The target was a DUF3052 domain-containing protein.

Target sequence: MQETIKKFKFKDKGIVLNAPDSLEDKFVELGFETSLHKEDKSKNTLVFINNQKEYLDFLTNSLERIEDDSVLWFGYPKGTSKIKTDINRDTIRTTGEEFGITTVTAVSINETWSALRFRPIDKVGKR

Starting minibinder: RERVLREAFRRYMEALERSRRRGGPDRARLEALREFYDRALAELGRERAERAARALRRVLRFVGKARVEGRRVTYEEVLRAFREYLREEQ

All structures and binding changes described here were computed predictions, not measurements.

The first mutant was L30S+K65Q. In the starting binder, which served as the reference, L30 in helix 2 lay against target E97 and I121, and K65 in helix 3 against target T60. The change seemed to hurt predicted binding badly. The binder could not be placed reliably on the target, so neither mutation could be singled out.

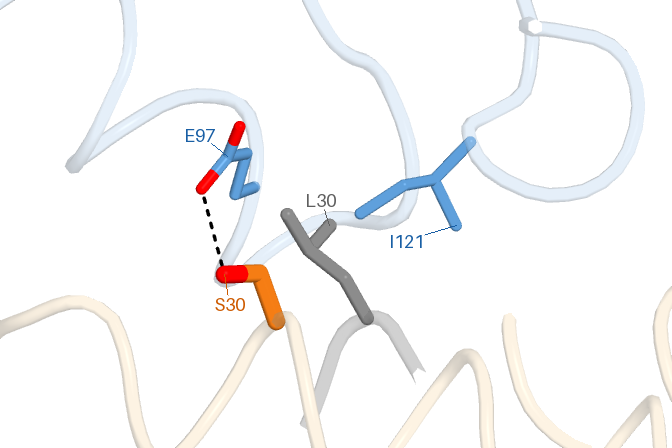
L30S near target E97 and I121, with the old side chain gray, the new one orange and target residues blue. Only one of the repeated predictions is pictured each time, with dashes for its possible hydrogen bonds; the text goes by what most predictions agree on, which may be fewer bonds.

E50Y+G64V altered helix 3, where E50 formed a salt bridge with target K123 and G64 grazed target F99. Given these mutations, the binder was expected to bind far worse. No dependable complex emerged. Tyrosine could not supply the lost charge, and valine may have crowded a spot where glycine fitted.

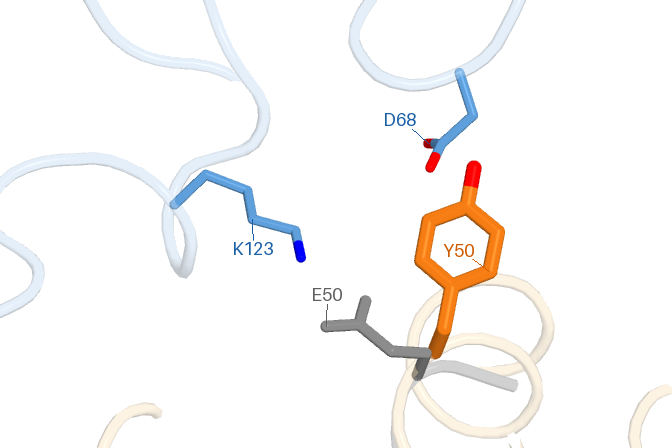
E50Y near target D68 and K123, with the mutant laid onto the reference pose.

R34P+K65R replaced a helix 2 arginine, hydrogen-bonded to the backbone of target V124, and the lysine beside target T60. Following these mutations, predicted binding was essentially unaltered, and the reference was retained. P34 only brushed target I121 and D122, but R65 kept the T60 contact and hydrogen-bonded to that residue's backbone, while binder D38 paired with target R127. Gains and losses may have cancelled.

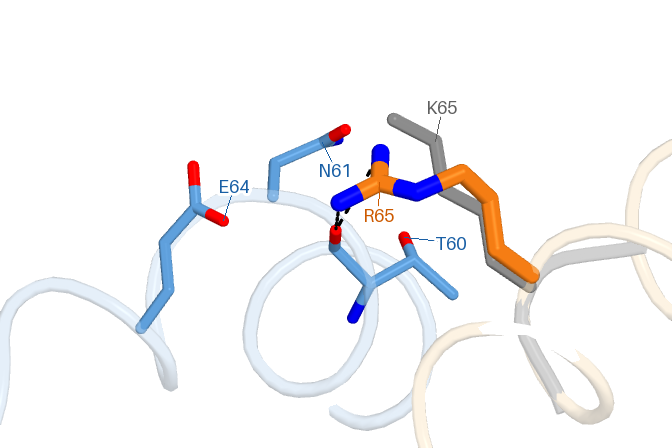
K65R with target T60, N61 and E64.

R34M+V68M changed the same arginine and a helix 3 valine that rested on target L56 and T60. The pair appeared to hurt modelled binding. M68 kept both neighbors, and binder R29 gained a salt bridge to target E98, but M34 made only glancing contacts. The lost hydrogen bond or the longer side chain at 68 could have been responsible.

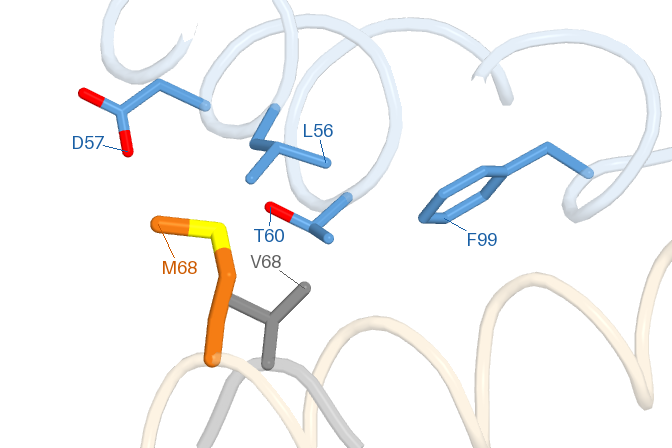
V68M with target L56, D57, T60 and F99.

G64L+V68L enlarged the glycine near target F99 and the valine on target L56 and T60. With both leucines, the binder was predicted to bind much worse. Its placement became uncertain. Lying one helical turn apart, the larger side chains may have held helix 3 away from the target.

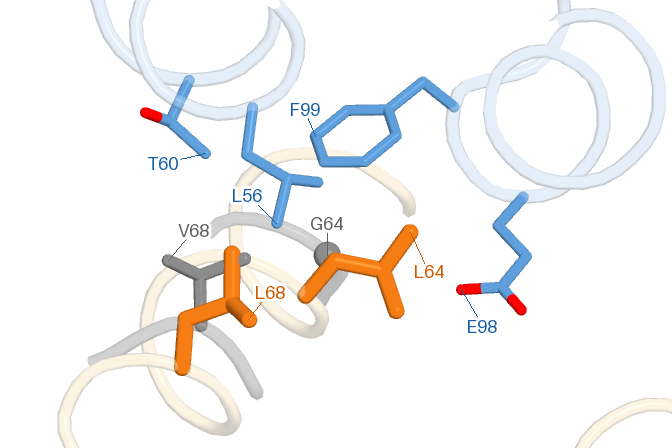
G64L+V68L with target L56, T60, E98 and F99.

L60F+R61M changed helix 3 neighbors that touched target F99 and L63, respectively. Afterward, computed binding was reduced. F60 reached target G100 as well as F99, and M61 still met L63, so the contacts did not explain the decline.

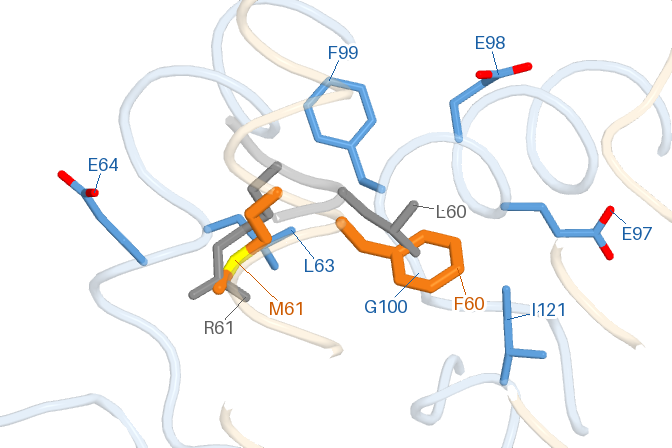
L60F+R61M with target residues including L63, F99 and G100.

E50H+V68R replaced the salt-bridge partner of target K123 and the valine covering target L56 and T60. This change seemed very damaging to predicted binding. No reliable arrangement was found. Placing a charge against the target leucine was plausibly costly, although removing the glutamate could also have mattered.

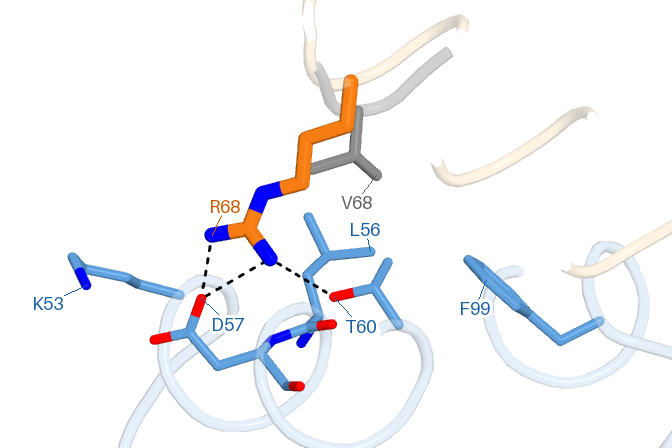
V68R with target K53, L56, D57, T60 and F99.

R57K+L60F involved the leucine on target F99 and helix 3 residue R57, which formed salt bridges with target D68 and D122 and lay against P120. So modified, the binder was expected to bind far more weakly. It had no well-defined position on the target. Lysine keeps the charge but lacks arginine's broad guanidinium group and perhaps could not span both aspartates, though its effect was not separated from that of L60F.

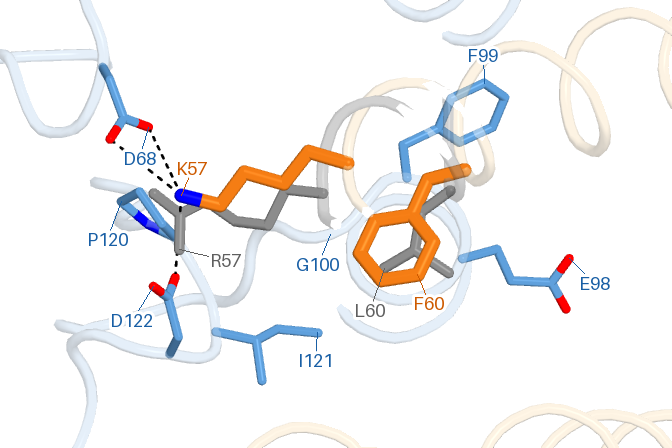
R57K+L60F with target residues including D68, F99, P120 and D122.

In R29V+A53M, both original residues were peripheral: R29 in helix 2 skimmed target E98, and A53 in helix 3 skimmed target D122. Following the exchange, predicted binding was about the same, and the reference stood. M53 settled against D122 while V29 had no lasting contact, possibly an even trade.

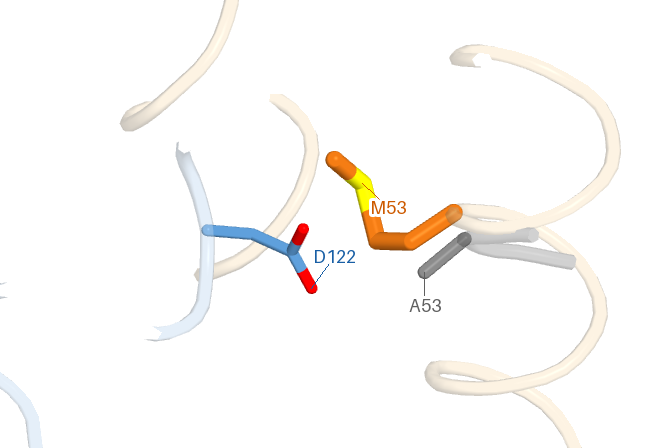
A53M with target D122.

L16K+Y37E introduced charges at L16 in helix 1, which had no persistent target contact, and Y37 in helix 2, which lightly touched target D122 and K126. The change seemed to help predicted binding, and this mutant became the reference. K16 and binder R20 now met target E98, binder R29 paired with target E97, and binder L60 reached target G100. Binder L30 lost its contacts and R34 its hydrogen bond, while E37 sat against the like-charged D122. Bringing basic side chains to the target's two glutamates may have outweighed these costs.

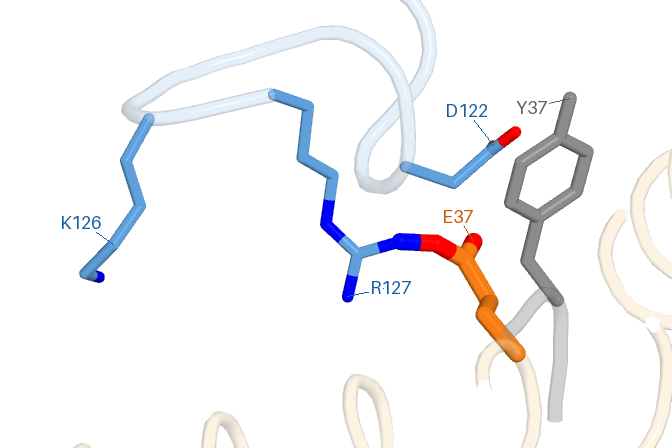
Y37E with target D122, K126 and R127.

On this background, R29N+R54H replaced the partner of target E97 and a helix 3 arginine that grazed target D68. With these mutations, the binder was predicted to bind much worse. It shifted on the target: H54 lay against D68, but N29 was disengaged, and binder R20 and L60 left target E98 and G100, respectively. Short, neutral asparagine probably could not maintain the link to the acidic patch.

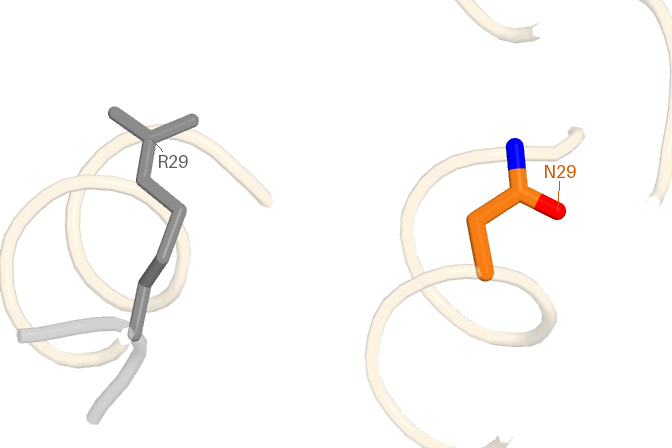
R29N, with the reference binder laid onto the mutant's pose and no target residue near enough to draw.

Y12R+R61V changed a helix 1 tyrosine at the edge of target I121 and the arginine on target L63. In this mutant, modelled binding was sharply reduced. R12 made no stable contact, and V61 only skimmed target L59, L63 and F99. Binder L30 and R34 recovered earlier contacts, while R20, R29 and L60 lost their recent gains. Valine may have been too short to replace arginine's long aliphatic stem.

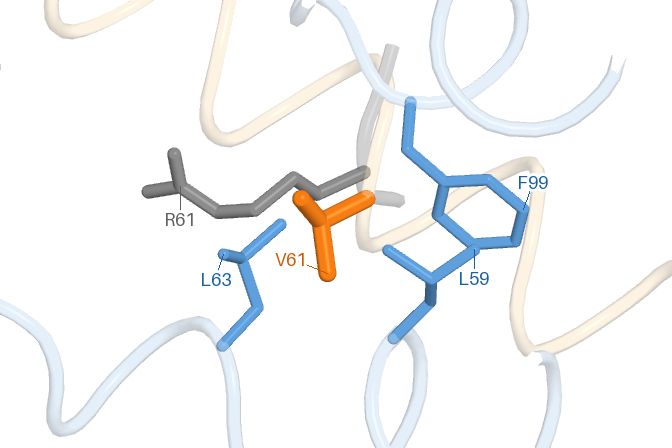
R61V with target L59, L63 and F99.

R29Q+E37L neutralized both the arginine paired with target E97 and the glutamate next to target D122. The change appeared to hurt predicted binding greatly. L37 touched D122 without charge repulsion, but Q29 found no partner, and binder R20 and L60 again lost target E98 and G100. Any relief at position 37 was apparently too small to offset these losses.

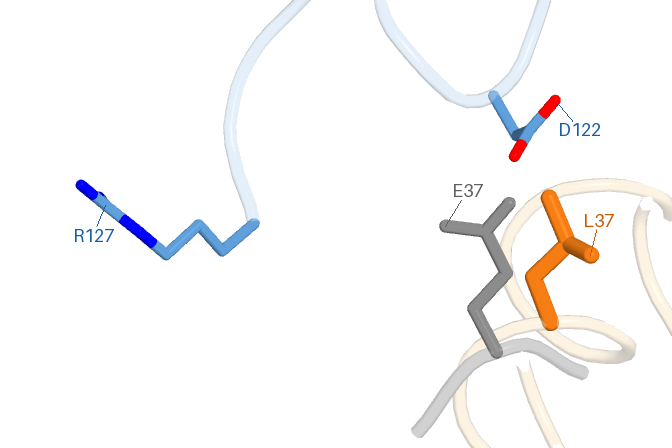
E37L with target D122 and R127.

L60Q+K65H altered the leucine lying over target F99 and G100 and the lysine on target T60. Carrying both, the binder was expected to bind far worse. No trustworthy complex was obtained. A polar amide probably suited the aromatic patch poorly, though histidine may have contributed.

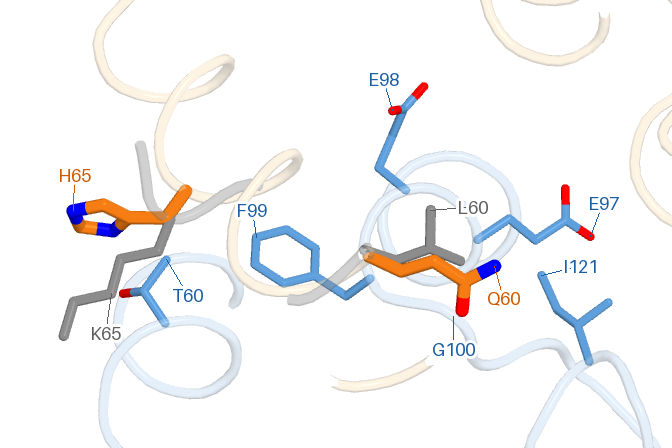
L60Q+K65H with target residues including T60, F99 and G100.

R6E+L30Y changed residues in helices 1 and 2, neither of which consistently touched the target in the reference. Following these mutations, predicted binding was greatly enhanced, and the mutant became the new reference. Neither new side chain made a lasting contact. Binder P25, however, now rested on target T94 and E97, and binder R29 traded its E97 salt bridge for one with target E98 and a hydrogen bond to the E97 backbone. The benefit was presumably indirect, perhaps through the seating of the loop before helix 2.

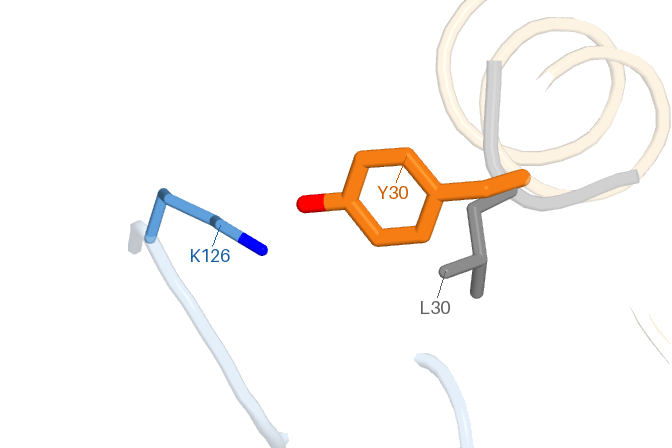
L30Y with target K126.

P25A+R29Y then replaced that loop proline, on target T94 and E97, and the arginine holding target E97 and E98. The pair seemed to harm computed binding severely. A25 merely brushed E97 and Y29 brushed target I121. A salt bridge gained between binder R67 and target E98 apparently could not replace the proline's packing and the polar bonds of R29.

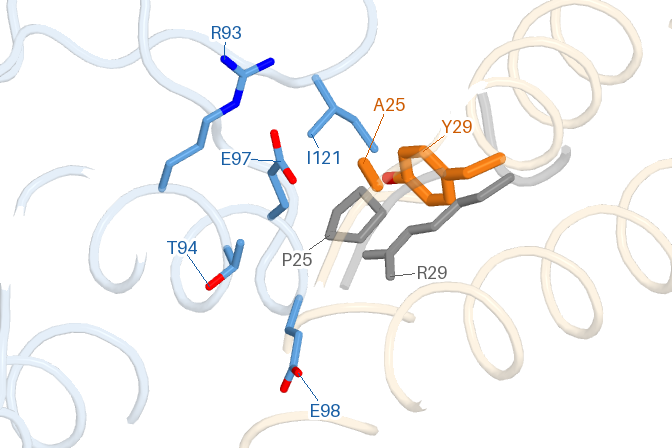
P25A+R29Y with target R93, T94, E97, E98 and I121.

P25A+V63L removed the same proline from target T94 and E97 and enlarged a helix 3 valine with no regular target contact. Given this pair, the binder was predicted to bind worse. Neither new residue engaged the target, although binder R29 regained its salt bridge to E97. The proline ring may have supplied both contact surface and loop rigidity, but an internal effect of L63 could not be excluded.

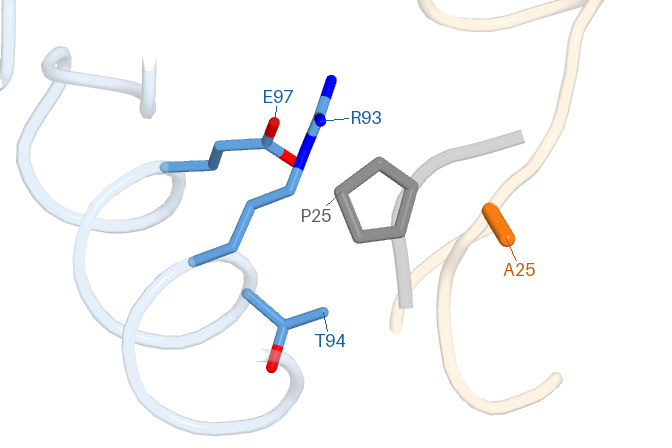
P25A with target R93, T94 and E97.

Y12M+E50Q changed residues that made only marginal contact with target I121 and K123, respectively. With this change, predicted binding was greatly reduced. The complex could no longer be modelled with confidence. Such slight contacts did not explain the loss, and an effect on the binder's fold or charge balance was possible.

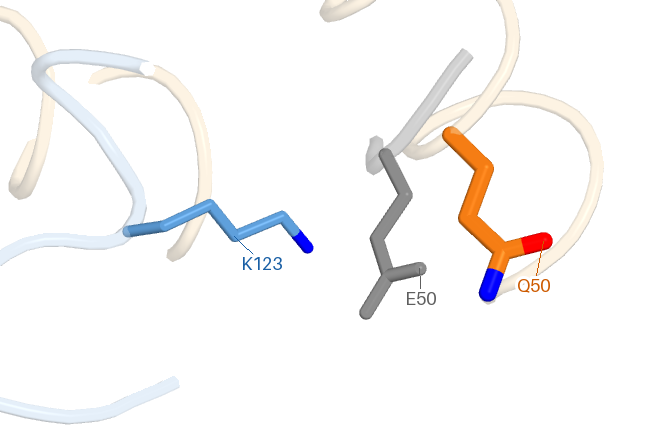
E50Q with target K123.

R29Y+R51L replaced the arginine bonded to target E97 and E98, along with a helix 3 arginine that had no stable target partner. The change seemed to hurt modelled binding substantially. Y29 only grazed target E97 and I121, L51 remained unengaged, and binder R54 lost target D68. The result again suggested that tyrosine could not stand in for arginine at the acidic patch.

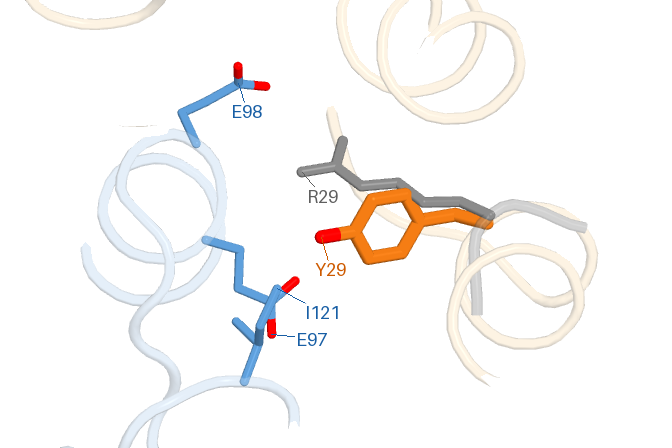
R29Y with target E97, E98 and I121.

The best design overall carried R6E+L16K+L30Y+Y37E. Its interface was modelled with confidence, and it was predicted to bind far better than the starting binder.

Final sequence: RERVLEEAFRRYMEAKERSRRRGGPDRARYEALREFEDRALAELGRERAERAARALRRVLRFVGKARVEGRRVTYEEVLRAFREYLREEQ

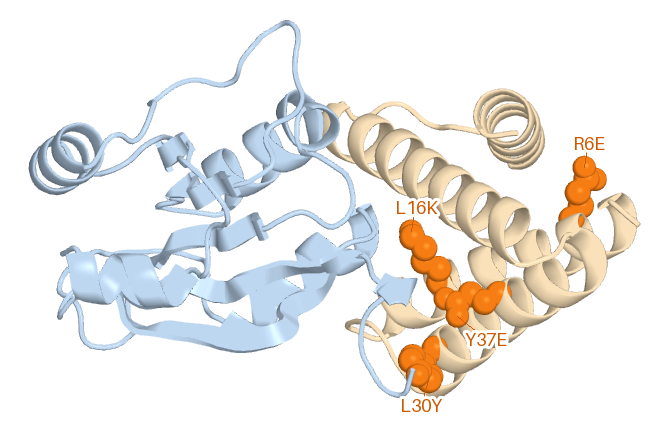
The final complex, with the target pale blue, the binder pale orange and side chains differing from the start shown as orange spheres.

The predictions favored a binder that met the target's acidic residues with long basic side chains. Binder K16, R20 and R29 gathered at target E98, with R29 also bonding to the E97 backbone and P25 resting on target T94 and E97. Binder R57 bridged target D68 and D122, with R54 alongside. Moderately sized nonpolar residues supplied much of the packing: L33 on target I121, L60 on target F99 and G100, and V68 on target L56 and T60. Long side chains at binder positions 61 and 65 covered target L63 and T60. Binder R34 again bonded to the backbone of target V124, and E37 paired with target R127, perhaps offsetting its closeness to D122. E6 and Y30 were favored together despite making no steady contact.

Because mutations came in pairs, individual preferences remained inferences. With that limit, the predictions argued against bulk at binder position 64, larger or charged residues at 68, aromatic or polar replacements for L60, and the loss of Y12, P25, E50, R57 or R61. Replacing R29 was tolerated while it lay at the margin, but once it engaged the target's glutamates, every mutant lacking it was predicted to bind far worse.